Substitutions in a minibinder against an Antitoxin SocA-like Panacea domain

The site poses a problem of mixed chemistry: a largely helical surface combines aliphatic and aromatic side chains with acidic and basic ones. A binder has to cover the nonpolar parts without leaving nearby charges stranded away from water or a partner. The target is the Antitoxin SocA-like Panacea domain-containing protein from Micrococcaceae, possibly a single domain of it, and the binder has 66 residues. All structures and binding effects here are computed, not measured, and may be mistaken.

Target sequence: MATSQAQNLAAYIVEQFDNIETLKLQKLLYYCNAWSLALRDRAIFQDPIQAWRHGPVVKSIYGYHRQAPTVSEWPFGSASELKPEERELADAVIDLYGARSGWALRNLTHEEAPWRDAWDRCAEGEILNEPIEHDAMKVYYRSLIS

Starting binder: MDLTFSDLSPENKKKFKEIKKKFGIKNSSDFRKFVKEHEEGFSHKDFPILLLIAKALVKNGKIEIE

This is the structural model for those sequences.
Amino acid sequence: MATSQAQNLAAYIVEQFDNIETLKLQKLLYYCNAWSLALRDRAIFQDPIQAWRHGPVVKSIYGYHRQAPTVSEWPFGSASELKPEERELADAVIDLYGARSGWALRNLTHEEAPWRDAWDRCAEGEILNEPIEHDAMKVYYRSLIS
Amino acid sequence: MDLTFSDLSPENKKKFKEIKKKFGIKNSSDFRKFVKEHEEGFSHKDFPILLLIAKALVKNGKIEIE
């Protein structure tokens, strides 16, 4: 059974809410990975993150909630498979970002270079779901620390 | 390896200390209430400080400087 850490993280996040907007789920996944890169120099998951109209999207996760505006369970992963340091970071991200709506989080990502720069490349007339690179996330969120 | 309090700018170190002292944040529940009450005033530069506070509370049950 080859379950990705993105699926396991999604399961953990969904467990923390009675019912979560899938837009919010995606943004929390993004922030978990982004802050892991910035603080630990290590991604939680390797699944690509793409710049979509409404912010960063983990495409491999999107396939499991397409057409669903909210979810209350995530049977495609196991929360118990997160390592302690990954769970610790996820808890912190949820505590900082988790009270905001998916739309509020979407707006926040739109003001930040990783999404903005990738999206602007798409807007230059080439319609692609541009990946948001690990280095772009790491560099931006680390720059806020100094 | 991991970024910690010592990696914060002098301005951010001061802000970290001010938040810890002024708002009496003792646990994650206090932190969540603090965030909800003040989030409209956060700038992007506040998030690394706030995340380090959140992480310390999750890890140790209290705010600590490494």
């Amino acid at each position: 059974m080859a379950t990705s850490q993105a699926q396991n993280l999604a399961a953990y996040i969904v467990e923390q809410f009675d019912n979560i907007e899938t837009l919010k789920l995606q943004k929390l996944l993004y922030y978990c990975n982004a802050w892991s890169l910035a603080l630990r120099d290590r991604a939680i998951f390797q699944d690509p993150i793409q710049a979509w109209r409404h912010g960063p999207v983990v495409k491999s996760i999107y396939g499991y909630h397409r057409q669903a505006p909210t979810v209350s369970e995530w049977p495609f992963g196991s929360a118990s498979e997160l390592k302690p340091e990954e769970r610790e970071l996820a808890d912190a991200v949820i505590d900082l970002y988790g009270a905001r709506s998916g739309w509020a989080l979407r707006n926040l990502t739109h003001e930040e270079a990783p999404w903005r720069d990738a999206w602007d490349r798409c807007a230059e007339g080439e319609i692609l779901n541009e990946p948001i690179e690990h280095d772009a996330m790491k560099v931006y969120y680390r720059s806020l620390i100094s | 390896m991991d970024l910690t309090f010592s990696d914060l700018s002098p301005e951010n170190k001061k802000k970290f200390k001010e938040i810890k002292k002024k708002f009496g944040i003792k646990n994650s529940s206090d932190f969540r209430k603090f965030v909800k009450e003040h989030e409209e005033g956060f700038s992007h530069k506040d998030f690394p400080i706030l995340l380090l506070i959140a992480k310390a509370l999750v890890k140790n049950g209290k705010i600590e400087i490494e």

In the starting model, binder helices 2 and 3 supply most of the interface, with further contacts from the N-terminal region. Each round applies substitutions to the baseline, the best binder so far. They come in pairs, so their separate effects can only be inferred.

Round 1. E39Q/N60E is predicted to bind far worse, and the starting design remains the baseline. Binder Glu39, in helix 2, forms a salt bridge with target Arg100, whereas binder Asn60 in helix 3 has no lasting contact. The variant cannot be placed reliably on the target. Removing the charge that pairs with the arginine is a plausible cause, although the new acid at position 60 may contribute.

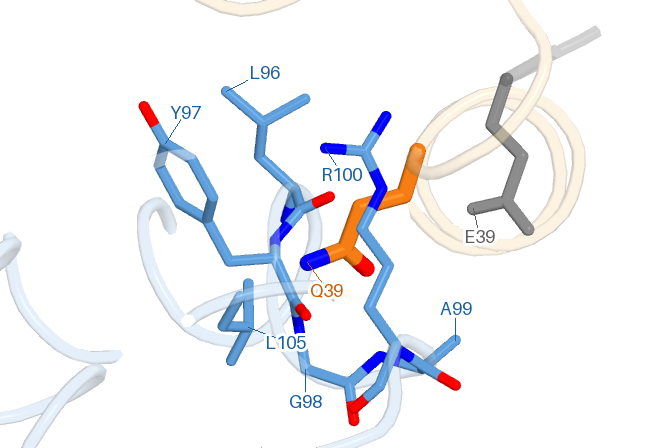
E39Q near target Leu96, Ala99 and Arg100, with the variant laid onto the earlier pose; the old side chain is gray, the new one orange and target residues blue. Dashes in these pictures mark polar contacts in a single prediction; a bond that most other predictions lack is treated as absent in the text.

Round 2. F47Y/E66Q is expected to enhance affinity and becomes the baseline. Binder Phe47, in helix 3, lies against target Leu96, Tyr97, Arg100 and Leu108. Tyrosine keeps these contacts and adds a hydrogen bond to Arg100, while binder His44 gains packing against target Glu111. Binder position 66 stays clear of the target in both forms. The likelier source of the gain is therefore the tyrosine, whose ring and hydroxyl suit a nonpolar patch with a polar edge.

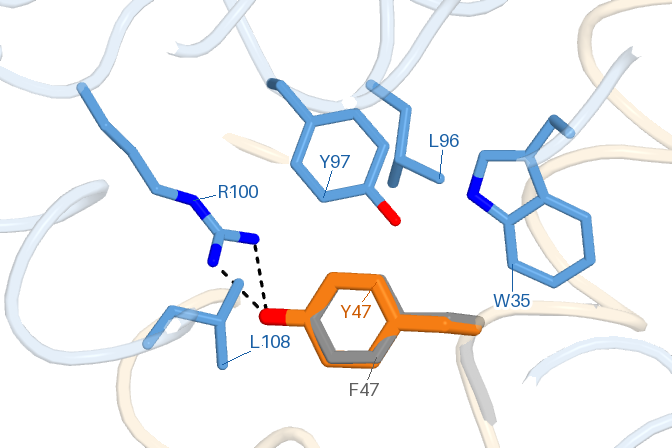
F47Y among target Trp35, Leu96, Tyr97, Arg100 and Leu108.

Round 3. R32K/K62R gives a large predicted loss and is discarded. Binder Arg32, in helix 2, forms a salt bridge with target Asp95, but lysine keeps no stable contact despite its equal charge. Binder loop residue 62, previously free, reaches target Arg100, Leu108, Glu111 and Tyr140 as arginine. The binder repositions, and its Asp2 and Leu3 lose target Arg40 and Arg142, respectively. The new contacts apparently do not compensate for the arrangement they replace.

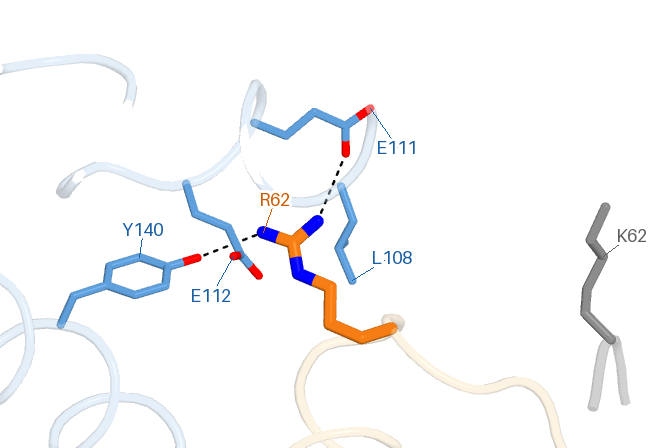
K62R near target Leu108, Glu111 and Tyr140, with the old binder laid onto the new pose.

Round 4. R32Y/E39Q ranks far lower than the baseline. Binder Tyr32 hydrogen-bonds to target Asp95, and binder Gln39 makes a backbone hydrogen bond with target Arg100, so the salt bridges of helix 2 give way to neutral interactions. The binder moves, gaining contacts at the target's C-terminus but losing those with target Leu39 and Arg40. This suggests that the charge pairs help hold helix 2 in register.

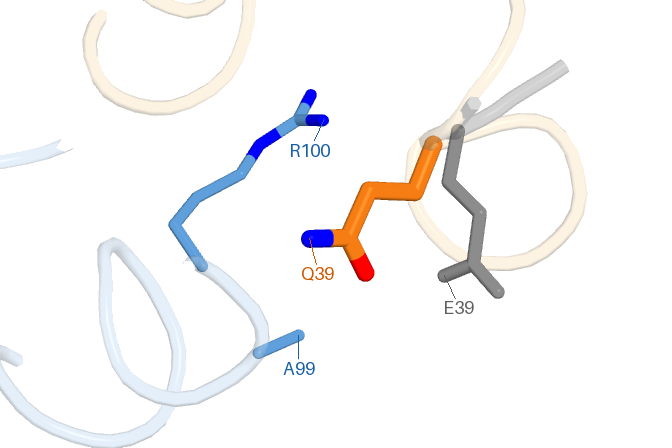
E39Q beside target Ala99 and Arg100, with the old binder laid onto the new pose.

Round 5. L3K/F31H is expected to reduce affinity sharply. In the baseline, binder Leu3 forms a backbone-to-backbone hydrogen bond with target Leu39 and rests against Leu39 and Arg142. Binder Phe31, in helix 2, covers target Asp95 and Leu96. The variant yields no dependable complex. Histidine is smaller and more polar than phenylalanine and may cover the leucine poorly, but this pair cannot separate the two effects.

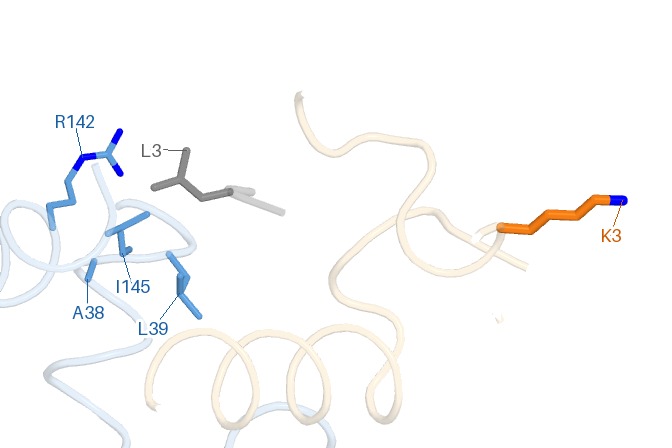
L3K near target Leu39, Arg142 and Ile145, with the variant laid onto the earlier pose.

Round 6. D2Y/F42Q is predicted to be very harmful. Binder Asp2 lies against target Arg40, and binder Phe42, in the loop before helix 3, only grazes target Leu96 and Arg100. These modest contacts do not explain why the variant's placement becomes uncertain. Losing an acid beside the arginine, or a ring that may support the binder's own fold, could be responsible.

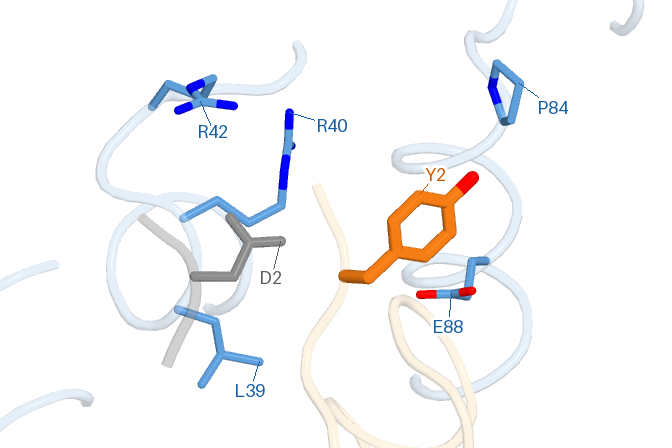
D2Y near target Leu39 and Arg40, with the variant laid onto the earlier pose.

Round 7. With F31I/Y47M, the design is predicted to bind much worse, and no trustworthy binding geometry emerges. The pair removes the binder rings that flank target Leu96, along with the hydrogen bond from binder Tyr47 to target Arg100. Both replacements are hydrophobic, which suggests that flat aromatic shape matters at one or both positions.

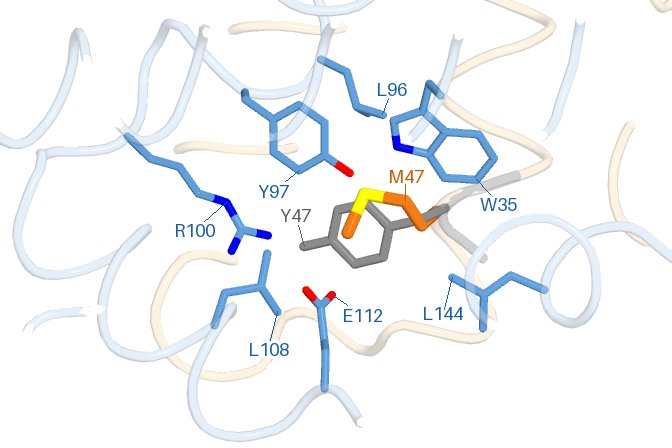
Y47M among target Trp35, Leu96, Tyr97, Arg100 and Leu108.

Round 8. P48W/A54Y brings a severe predicted loss. Both original residues are compact members of binder helix 3: Pro48 fits against target Trp35, Leu144 and Ile145, and Ala54 against target Ala92. The variant has no well-defined position on the target. Large rings probably cannot fit where the two proteins approach so closely.

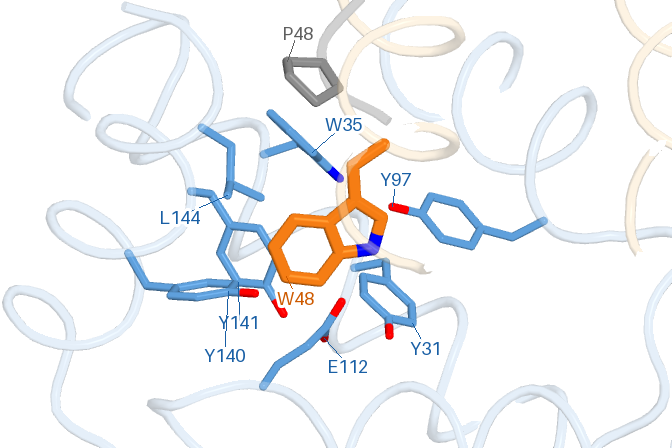
P48W near target Trp35, Tyr140 and Leu144, with the variant laid onto the earlier pose.

Round 9. L3K/K59R is predicted to be harmless but no improvement, so the baseline stands. Binder Lys3 retains the backbone hydrogen bond to target Leu39 and the packing against Leu39 and Arg142, presumably using its aliphatic stem. At binder position 59 in helix 3, arginine turns a simple contact with target Glu88 into a salt bridge, while binder His44 loses its hydrogen bonds to target Glu111 and Glu112. Tolerance of L3K here points toward F31H as the problem in round 5, unless Arg59 masks a cost.

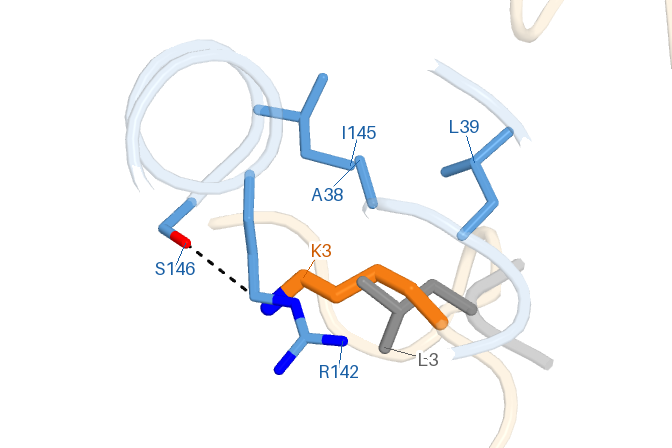
L3K beside target Leu39, Arg142 and Ile145.

Round 10. L52I/K59E ranks about level with the baseline and is not retained. In helix 3, binder Ile52 keeps leucine's contact with target Leu39 and adds Ile145, whereas binder Glu59 puts a like charge near target Glu88. Binder Lys55 gains contacts with target Leu39 and Leu89, and binder His44 loses target Leu108 and Glu112. The effects may cancel, or the charge at position 59 may matter little.

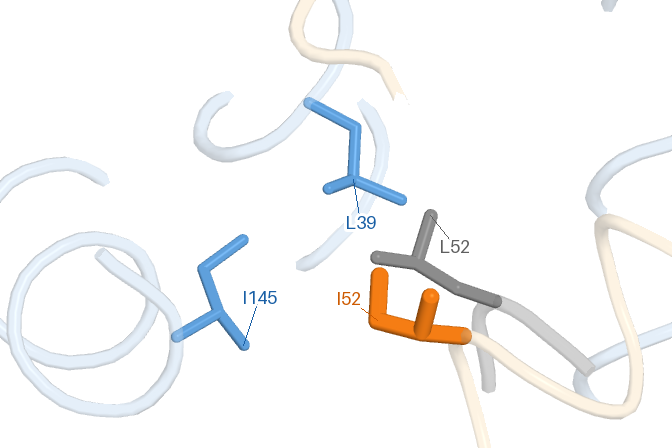
L52I beside target Leu39 and Ile145.

Round 11. K45V/L51D is expected to reduce affinity greatly. Binder Lys45, early in helix 3, only brushes target Leu144, but binder Leu51 sits in a nonpolar pocket lined by target residues including Trp35, Ala92, Val93 and Leu96. No credible complex is obtained for the variant. Burying a carboxylate without a partner is costly, making Asp51 the more likely cause.

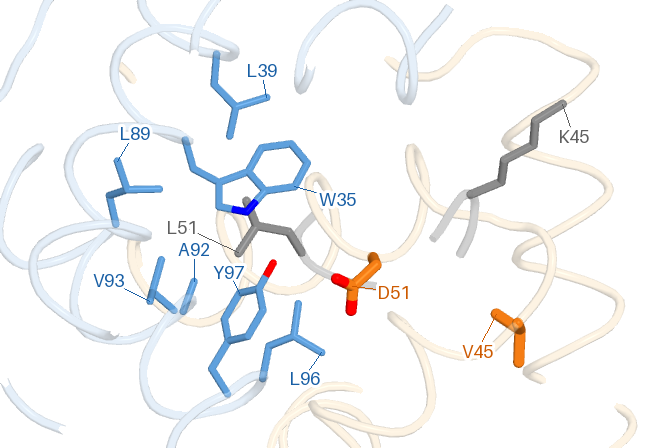
L51D and K45V, with target Trp35, Ala92, Val93 and Leu96 drawn and the variant laid onto the earlier pose.

Round 12. N12Q/V35A is predicted to bind better, and both substitutions join F47Y/E66Q in the baseline. Binder Asn12, in helix 1, hydrogen-bonds to the backbone of target Ile145; the longer glutamine instead reaches the backbone of Leu144 and Ser146. In helix 2, binder Ala35 keeps valine's contact with target Leu96. Binder Lys36 now meets target Ala99, and binder Tyr47 meets target Trp35, although binder His44 loses target Leu108 and its hydrogen bond to Glu112. Better amide reach, closer seating of helix 2, or both could explain the gain.

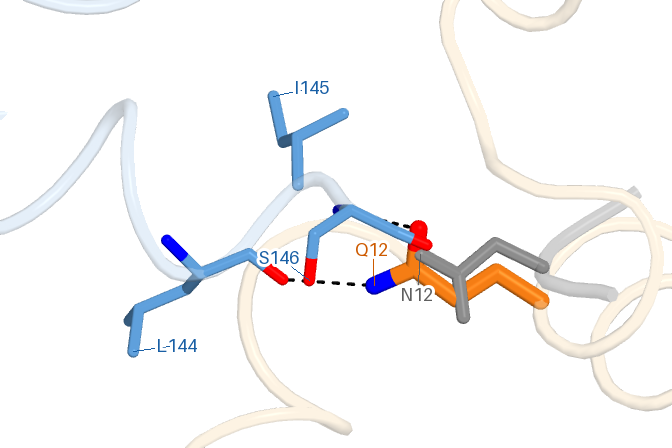
N12Q beside target Leu144, Ile145 and Ser146.

Round 13. L3A/H44E ranks much lower, and the model cannot settle on a binding mode. Binder His44, at the start of helix 3, hydrogen-bonds to target Glu111, so glutamate would bring an acid up to target Glu111 and nearby Glu112. Repulsion is a reasonable explanation. Alanine at binder position 3 also lacks the length that leucine and lysine lay against target Leu39 and Arg142.

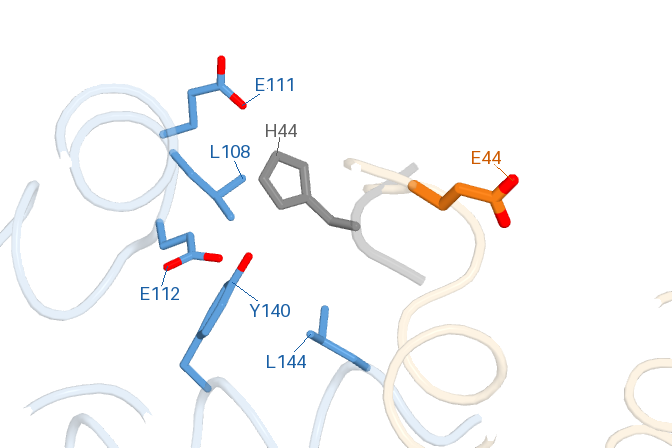
H44E near target Leu108, Glu111 and Glu112, with the variant laid onto the earlier pose.

Round 14. L3I/K36A produces a large predicted loss, leaving the binder's location unresolved. Isoleucine branches next to the backbone and might disturb the hydrogen bond between binder residue 3 and target Leu39, which leucine and lysine both maintain. Alanine shortens binder Lys36, which rests on target Ala99. Neither small change clearly accounts for the size of the effect.

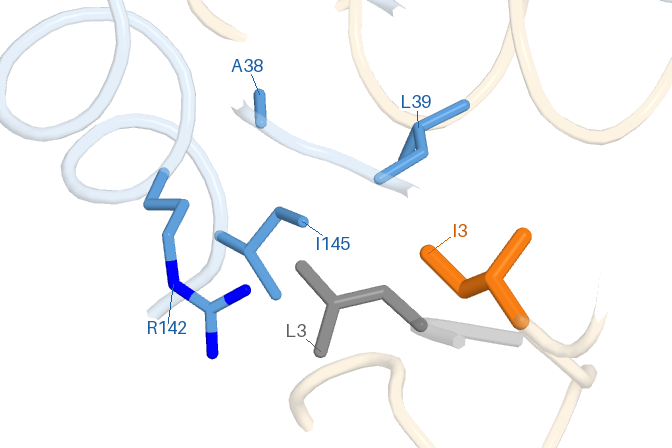
L3I near target Leu39, Arg142 and Ile145, with the variant laid onto the earlier pose.

Round 15. K59I/K62R is predicted to bind far worse. Binder Ile59 gives up lysine's contact with target Glu88, and binder Lys55 loses its salt bridge to the same residue. The previously free binder position 62 meets target Leu108 as arginine, while binder Tyr47 parts from target Trp35. K62R also features in round 3, so it may favor a poorer arrangement, although weaker pairing with Glu88 is an alternative explanation.

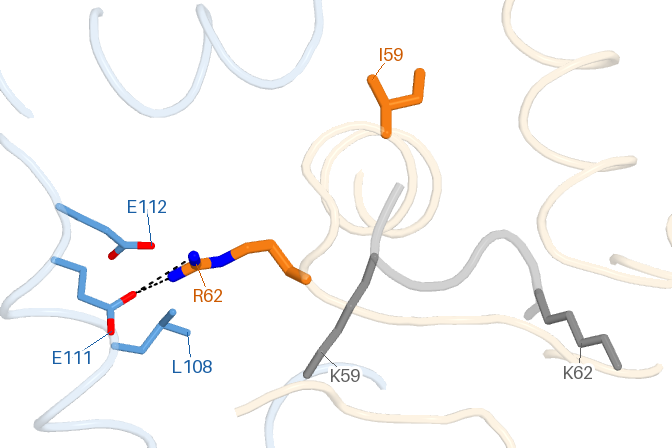
K62R and K59I, with target Leu108, Glu111 and Glu112 drawn and the old binder laid onto the new pose.

Round 16. E39Q/L51I is expected to reduce affinity substantially. Binder Gln39 hydrogen-bonds to target Arg100 but cannot form glutamate's salt bridge. Binder Ile51 touches the same pocket residues as leucine, yet binder Tyr47 and Pro48 both lose target Trp35, hinting that the altered branching changes how helix 3 sits. E39Q is also shared with rounds 1 and 4, which strengthens the case for a negative charge there.

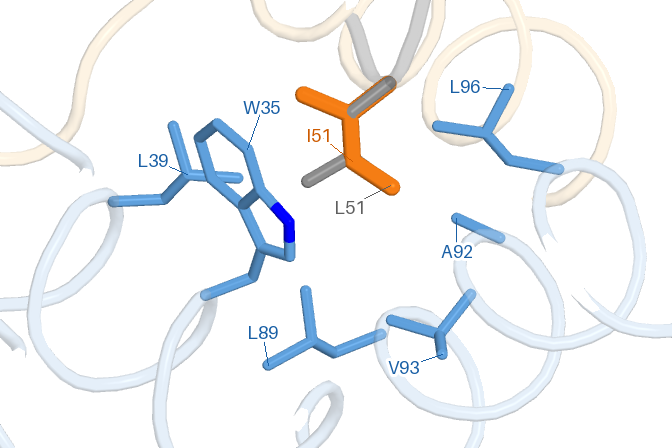
L51I among target Trp35, Leu39, Ala92, Val93 and Leu96.

Round 17. L51N/A54S is predicted to be strongly harmful. The pair places polar groups on the nonpolar face of binder helix 3, with an amide in the Leu51 pocket and a hydroxyl against target Ala92. The variant finds no convincing placement. Together with round 11, this suggests that the pocket disfavors polar side chains even when they are uncharged.

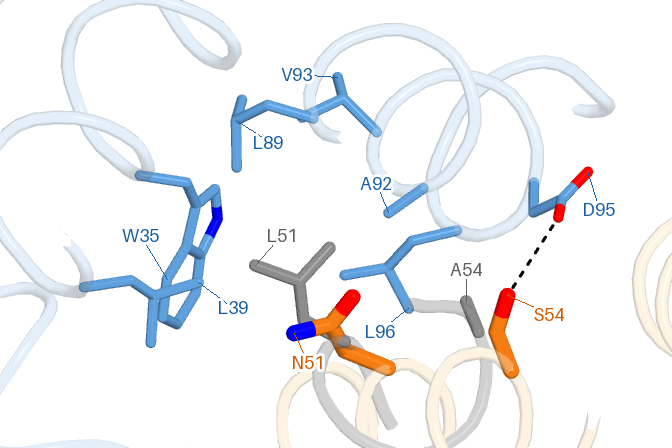
L51N and A54S near target Trp35, Ala92, Val93 and Leu96.

Round 18. F31Q/L51I ranks far lower, and its docking is too uncertain to interpret. Glutamine removes the binder ring covering target Asp95 and Leu96, while isoleucine reshapes the binder side chain in the pocket on Leu96's other side. Isoleucine is compatible with a defined complex in round 16, so the further loss of definition may reflect the missing Phe31.

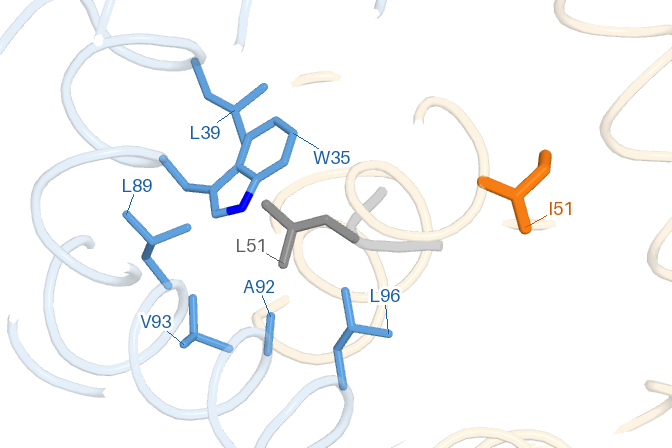
L51I among target Trp35, Leu39, Ala92 and Leu96, with the variant laid onto the earlier pose.

The best design overall is the round 12 baseline, carrying N12Q/V35A/F47Y/E66Q. It ranks far higher than the starting binder, and its interface is predicted with confidence.

Final binder: MDLTFSDLSPEQKKKFKEIKKKFGIKNSSDFRKFAKEHEEGFSHKDYPILLLIAKALVKNGKIEIQ

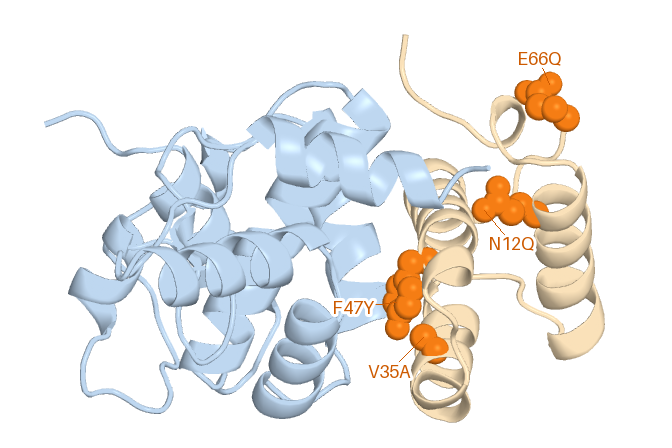
The whole final complex, with the target pale blue, the binder pale orange and side chains that differ from the start as orange spheres.

The predictions favor a closely fitted nonpolar center around target Trp35, Ala92 and Leu96. On the binder, this means leucine at 51, phenylalanine at 31, compact Pro48 and Ala54, and tyrosine at 47, where the hydroxyl can reach target Arg100. Around that center, they favor binder Arg32 opposite target Asp95, Glu39 opposite target Arg100, His44 beside target Glu111 and Lys55 beside target Glu88. Binder Gln12, bonded to the target's C-terminal backbone, and a small Ala35 are favored as a pair. Binder position 3 accommodates leucine or lysine while keeping its backbone bond to target Leu39, and position 59 appears to accept either charge.

The predictions argue against polar or β-branched residues at binder position 51, loss of the rings at 31 and 47, bulk at 48 and 54, replacement of Arg32 or Glu39, an acid at 44 and arginine at 62. Each warning rests on paired substitutions, and the best supported are those that recur with different partners, at positions 31, 39 and 51.